# Side-chain chemistry at a minibinder interface with a DNA-packaging protein

A surface that mixes charged, polar and nonpolar groups poses a problem of balance: a binder must cover the greasy parts without leaving polar groups cut off from both water and a partner. The site studied here, formed by loops and helices of a DNA-packaging protein from Anaerotignum, was such a surface. All structures were computed, and every statement about binding is a prediction drawn from a modelled interface, not a measurement.

The target sequence, possibly one domain of the protein: MMGLAEYKTALRISHDKLNNDIQSNIEACKKDMERVGITGMDDTDPLIHKAIELFLKWQYNFMAEGEKYERAYKEMRDGLSLCGDYNDRQEKSCSK

The starting minibinder, 64 residues long: PSPAARQAHREEVVRFLAHLGGVPLPPPNPTKAQALAVVDRGARRRGFSPARRERYRAVVEDLY

The predicted pose of the binder on its target:
């Protein structure tokens, strides 16, 4: 709930007509990250928050630059999937 | 809310739908048909799933 308001601010969305859509896209983003092996998805984690923000900027064509945010999201997602702090494959060692 | 406030809100939301779909902004005070066309064109332009397109069409239906 509180996270929705922060994402709406980052997207510059002032109306409430897409709140359900935004929430649906947040869940889609989390599923996409799970698909590539990311674990420990806590919205209070700054990197998880940023990845979701990039995904949403892609989905809503932020500043008419949706393709840029698609690339940025996928790069960040793939980087997180290789980080031990964000997967179960190795010791947590890369977040510091 | 006043009729003018409802119209302004409707215009704001439909303009946002045009933007997220990457399609031209509609004229001021768009009709329901124009708003639905915005959604349908945006879905085609950006390849939205049928479910996502229907969510935006439902938003338009609720506005009008």
């Amino acid at each position: 709930m509180m996270g929705l308001a922060e994402y709406k601010t980052a997207l510059r969305i002032s109306h409430d007509k897409l709140n359900n859509d935004i929430q649906s896209n947040i869940e889609a983003c989390k599923k996409d990250m799970e698909r590539v092996g990311i674990t420990g998805m806590d919205d209070t984690d700054p990197l998880i928050h940023k990845a979701i923000e990039l995904f949403l900027k892609w989905q809503y064509n932020f500043m008419a630059e949706g393709e840029k945010y698609e690339r940025a999201y996928k790069e960040m997602r793939d980087g997180l999937s290789l980080c031990g702090d964000y997967n179960d494959r190795q010791e947590k060692s890369c977040s510091k | 809310p006043s009729p003018a406030a409802r119209q302004a809100h409707r215009e704001e939301v439909v303009r946002f739908l045009a933007h997220l779909g990457g399609v031209p902004l509609p004229p001021p005070n768009p009709t329901k048909a124009q708003a639905l066309a915005v959604v349908d064109r945006g879905a085609r332009r950006r390849g939205f799933s049928p479910a996502r397109r229907e969510r935006y069409r439902a938003v338009v239906e609720d506005l009008y």

In the starting model, binder helix 1 lay against the target loop carrying His15, Lys17 and Leu18 and reached the stretch from Tyr60 to Ala64. Helix 2 contributed Arg46, while helix 3 met target Lys17, Leu18, Asp21 and Gln59. Each trial made one swap in the best design so far and was compared with that design.

## The face of helix 1

The first trial, Val13 to Tyr, ranked far worse. The binder's valine had rested against target His15 and Lys17, and the variant could not be placed reliably on the target. A large aromatic ring probably did not fit so close to the loop.

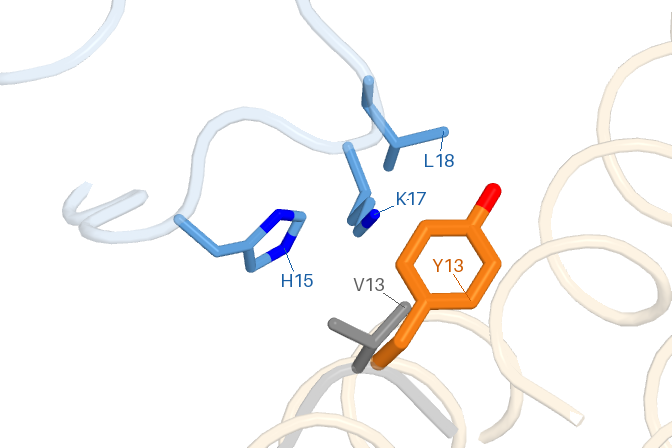
Binder Val13 to Tyr, overlaid on the earlier pose, with the old side chain in gray, the new in orange, and target His15, Lys17 and Leu18 in blue. These views use one predicted model apiece and draw its polar contacts as dashes; the text goes by what most predictions agree on, which may be fewer bonds.

Swapping His9 to Leu was predicted to boost binding, and it was carried forward. Histidine had touched target Lys17, whereas leucine lay against both His15 and Lys17, plausibly because its nonpolar surface suited the ring of one and the carbon chain of the other. Elsewhere, binder Arg55 reached target Ser24 and binder Val59 reached target Leu18, while binder Arg46 lost contact with target Trp58 and Asn61.

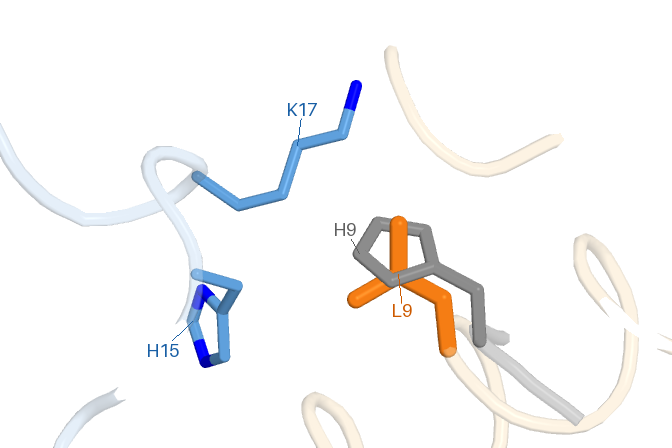
Binder His9 to Leu, with target His15 and Lys17.

Leu20 to Thr was expected to reduce affinity sharply. Leucine had leaned on target Tyr60, and with threonine no dependable binding arrangement emerged. The shorter, more polar side chain probably could not cover the aromatic ring.

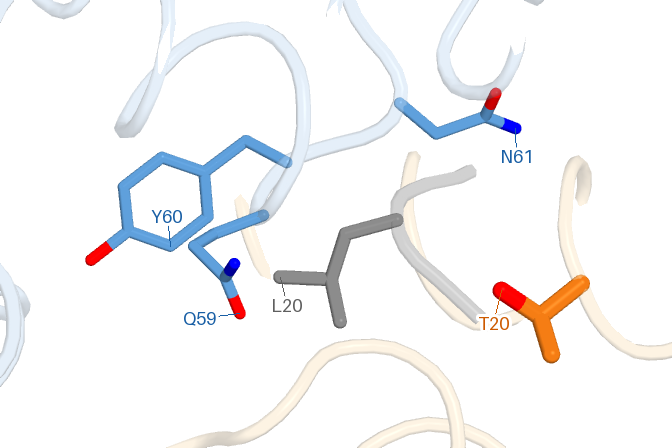
Binder Leu20 to Thr on the earlier pose, with target Gln59, Tyr60 and Asn61.

## Helix 3 and the surroundings of target Lys17

With Tyr56 to Trp, the design ranked far worse. This helix 3 tyrosine had fitted against target Leu18 and Asp21 and hydrogen-bonded to the latter. The variant gave no trustworthy complex, perhaps because the indole was too broad for the space.

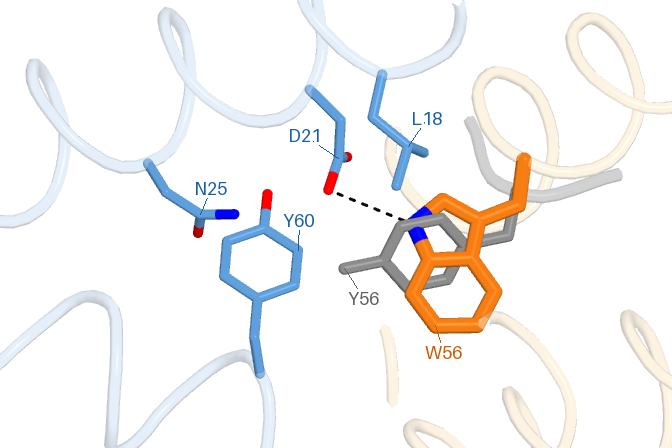
Binder Tyr56 to Trp, with target Leu18, Asp21, Asn25 and Tyr60.

The next trial, Arg52 to Glu, was predicted to diminish binding greatly. From helix 3, arginine had lain along target Gln59 and hydrogen-bonded to its side chain and backbone. No reliable placement was found with glutamate, which cannot donate such bonds and may also have been repelled by nearby target Asp21.

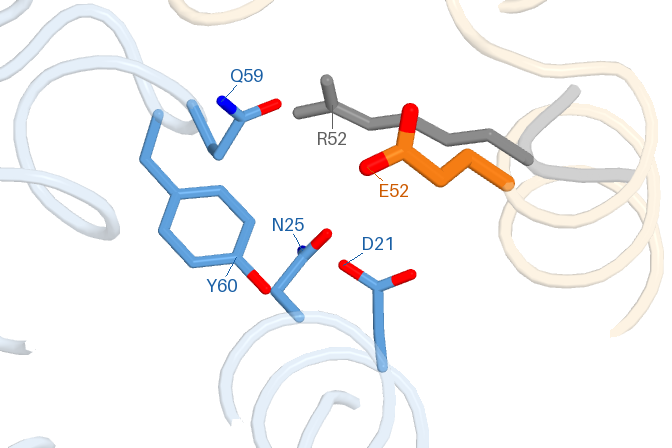
Binder Arg52 to Glu on the earlier pose, with target Asp21, Gln59 and Tyr60.

Back on helix 1, Leu9 to Glu ranked far worse. Leucine's contact with target His15 and Lys17 gave way to an uncertain model. Although glutamate could in principle pair with the lysine, the result suggested that nonpolar packing mattered more here than an opposite charge.

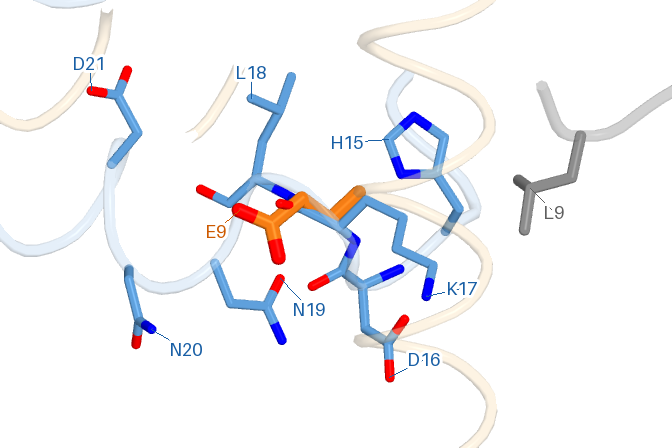
Binder Leu9 to Glu on the earlier pose, with target residues His15 through Asp21.

For Asp62 to Tyr, a large loss of affinity was expected. The helix 3 aspartate had formed a salt bridge with target Lys17, and the variant had no well-defined position on the target. Losing the charge pair was a likely cause, though the added bulk may have contributed.

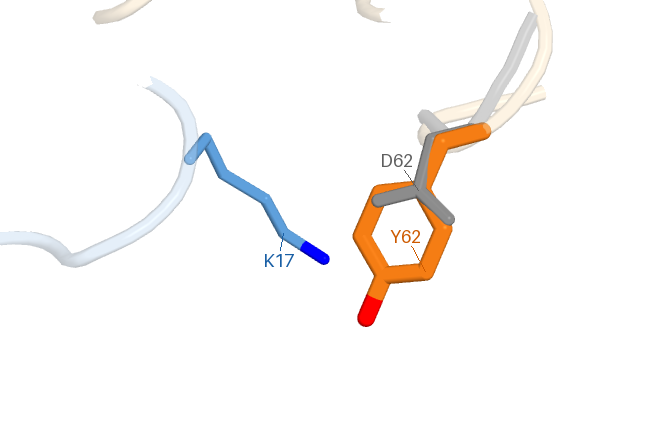
Binder Asp62 to Tyr on the earlier pose, with target Lys17.

## Around target Leu18 and Tyr60

Leu20 to Ser ranked far worse. As with threonine, replacing the helix 1 leucine that touched target Tyr60 left no credible complex. Together, the two swaps implied that a small hydroxyl-bearing residue could not stand in for a larger hydrophobic one.

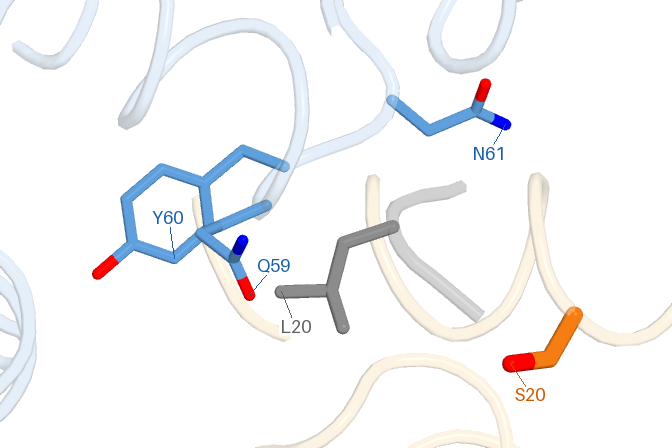
Binder Leu20 to Ser on the earlier pose, with target Gln59, Tyr60 and Asn61.

Changing Tyr56 to Arg was predicted to diminish binding severely. Arginine might have paired with target Asp21, but the variant could not be positioned with confidence. A long, charged side chain was perhaps a poor replacement for the ring that had also bordered target Leu18.

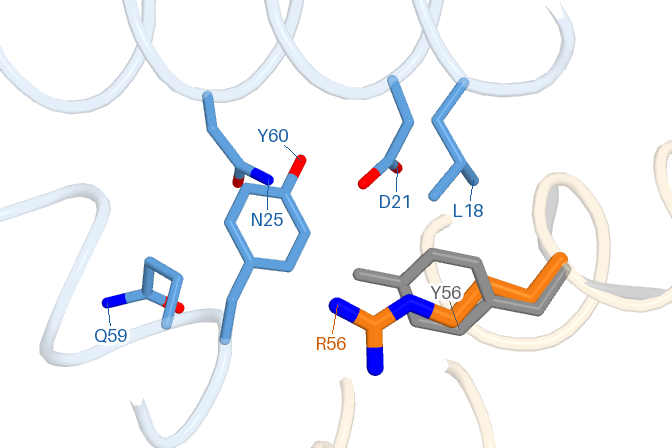
Binder Tyr56 to Arg on the earlier pose, with target Leu18, Asp21 and Tyr60.

Phe16 to Asp was expected to enhance affinity greatly, and the variant became the best design so far. On helix 1, phenylalanine had nestled against target Ile13, Leu18 and Tyr60; aspartate instead hydrogen-bonded to target His15. Binder Glu12 gained a hydrogen bond to target Ser14, and binder Arg46 bonded to the backbone of target Trp58 and Gln59, although binder Leu9 and His19 lost some contact. A specific polar partner apparently served this position better than hydrophobic bulk, possibly helped by the adjustments around it.

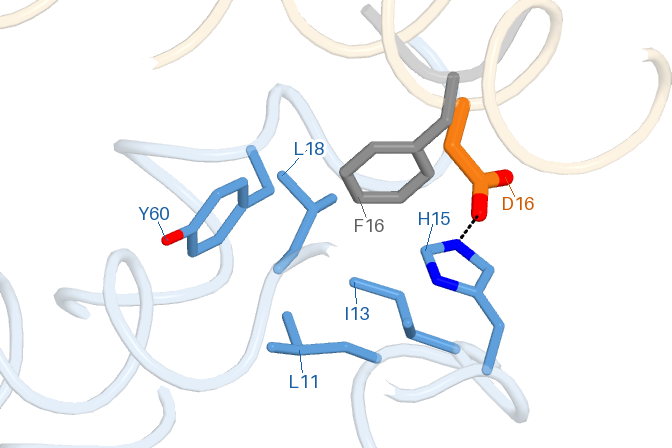
Binder Phe16 to Asp, with target Ile13, His15, Leu18 and Tyr60.

Tyr56 to Leu ranked better and was kept. Leucine still touched target Asp21 but gave up tyrosine's hydrogen bond to it and the contact with target Leu18. Binder His19 gained a hydrogen bond to the backbone of target Asn61 and settled against Met63 and Ala64, while binder Glu12, Arg46 and Arg52 lost hydrogen bonding. The more compact side chain may have let the binder seat itself better overall.

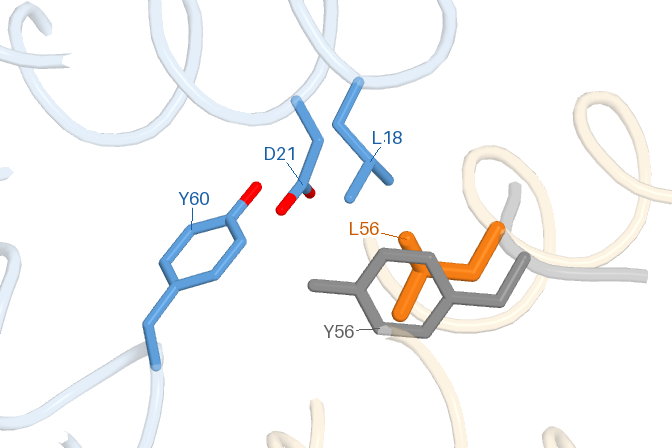
Binder Tyr56 to Leu, with target Leu18, Asp21 and Tyr60.

## Along helix 3 and the target's His15 loop

Glu54 to Ala left predicted binding essentially unchanged and was not adopted. Neither residue at this helix 3 position made a lasting contact with the target, which probably explained the tolerance. Binder His19 lost its newly gained contacts with target Asn61, Met63 and Ala64 at no evident cost, so those alone seemed not to decide the ranking.

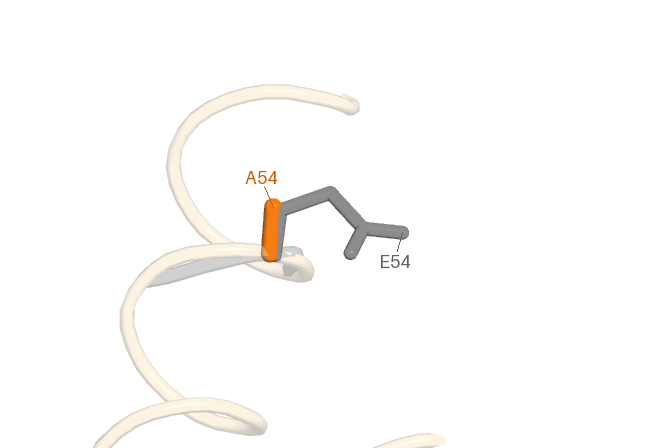
Binder Glu54 to Ala, with no target residue close enough to be drawn.

After the swap of Val13 to Ala, the design ranked about the same, and valine stayed. Alanine only grazed target His15 and Lys17, where valine had made firmer contact, but binder Leu9 now reached Lys17 and may have compensated. Set beside the tyrosine result, this suggested that the position tolerated shrinking far more readily than enlargement.

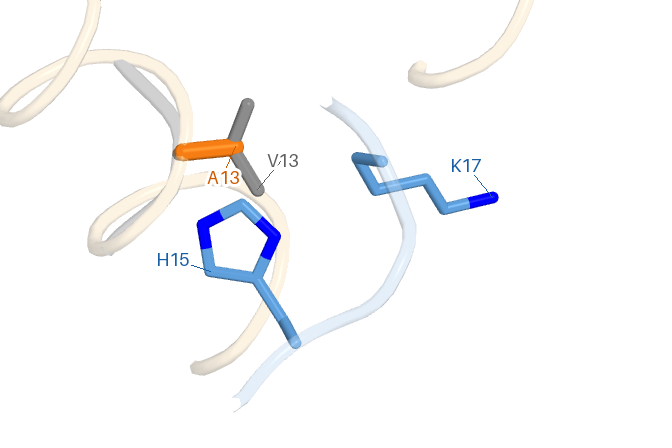
Binder Val13 to Ala, with target His15 and Lys17.

Arg52 to Ser was expected to reduce affinity. In the best design so far, arginine lay against target Asp21 and Gln59, forming a salt bridge with the first and a hydrogen bond to the backbone of the second. Serine scarcely reached Asp21. Both this swap and the earlier glutamate were consistent with a need for length and positive charge.

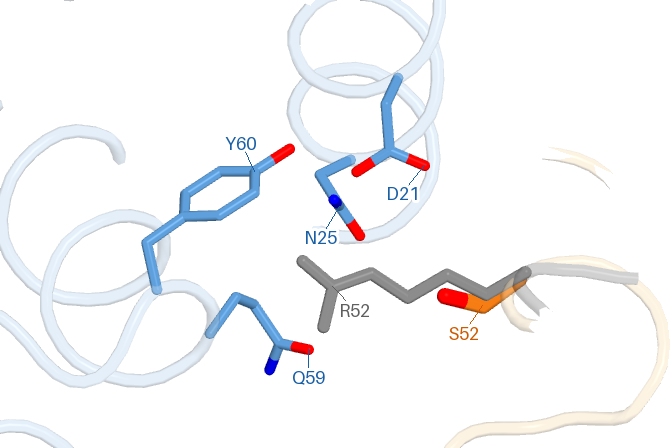
Binder Arg52 to Ser, with target Asp21, Asn25, Gln59 and Tyr60.

The trial of Leu56 to Phe ranked far worse. Phenylalanine kept the contact with target Asp21 and added target Leu18, while binder His19 lost contacts with target Asn61, Met63 and Ala64. Because the same losses had been harmless with Glu54 to Ala, the contacts did not explain the drop. Bulk remained a plausible cause, since every larger residue tried here fared less well than leucine.

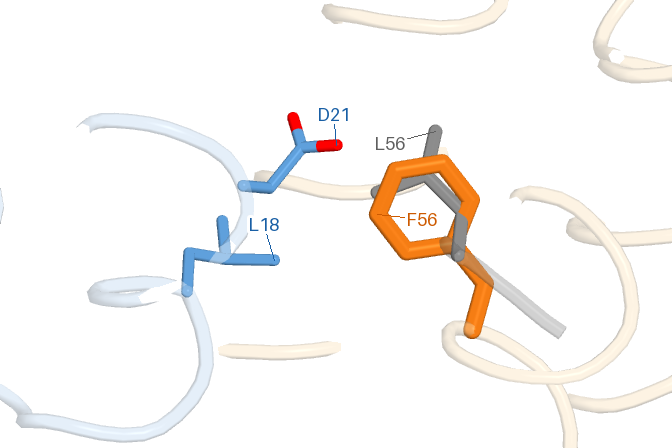
Binder Leu56 to Phe, with target Leu18 and Asp21.

Asp16 to Ala was predicted to diminish binding greatly. The hydrogen bond to target His15 disappeared, and alanine merely brushed target Leu18. Binder Arg52 gained a hydrogen bond to target Gln59, while binder His19 lost touch with target Met63. Aspartate's advantage therefore seemed to depend on its carboxylate, beyond simply being smaller than phenylalanine.

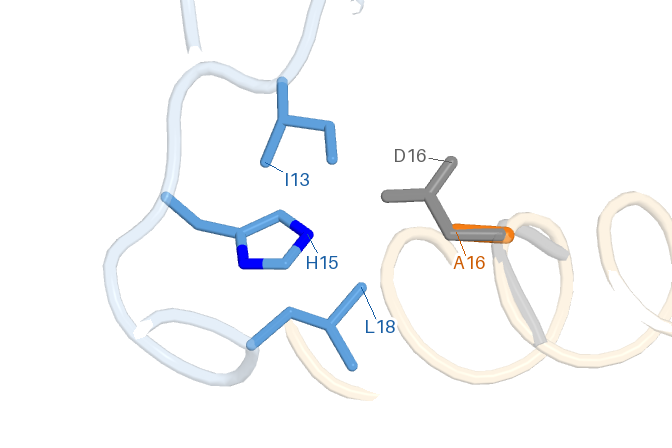
Binder Asp16 to Ala, with target Ile13, His15 and Leu18.

## The interface as a whole

The best design overall combined His9 to Leu, Phe16 to Asp and Tyr56 to Leu. It ranked far better than the start, and its interface was modelled with confidence.

Its sequence: PSPAARQALREEVVRDLAHLGGVPLPPPNPTKAQALAVVDRGARRRGFSPARRERLRAVVEDLY

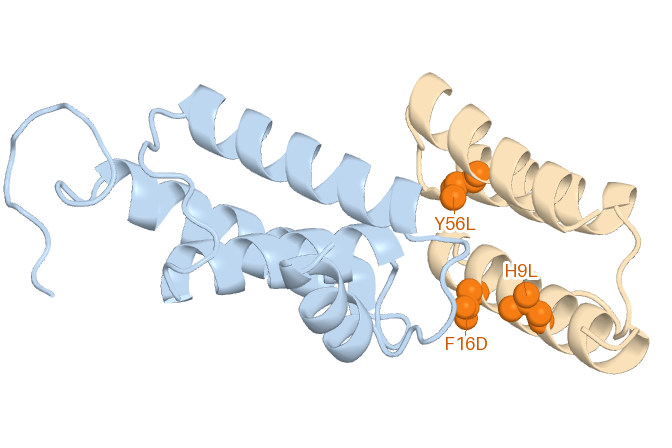
The whole final complex, with the target in pale blue, the binder in pale orange, and the changed binder side chains Leu9, Asp16 and Leu56 as orange spheres.

On binder helix 1, the predictions favored aspartate at position 16 to hydrogen-bond with target His15, flanked by aliphatic residues: leucine at 9 against His15, valine or alanine at 13 beside the same loop, and leucine at 20 against target Tyr60. On helix 3, they favored arginine at 52 for target Asp21 and Gln59, a compact leucine at 56, and aspartate at 62 opposite target Lys17. Binder Glu12, His19, Arg46, Arg55 and Leu63 also contacted the target but were never varied, and position 54 accepted either glutamate or alanine.

The predictions argued against a large aromatic residue at binder positions 13, 16, 56 or 62, glutamate at 9 or 52, arginine at 56, small polar residues at 20 or 52, and alanine at 16. At this site they favored modest nonpolar side chains set among well-matched charges and hydrogen-bond partners.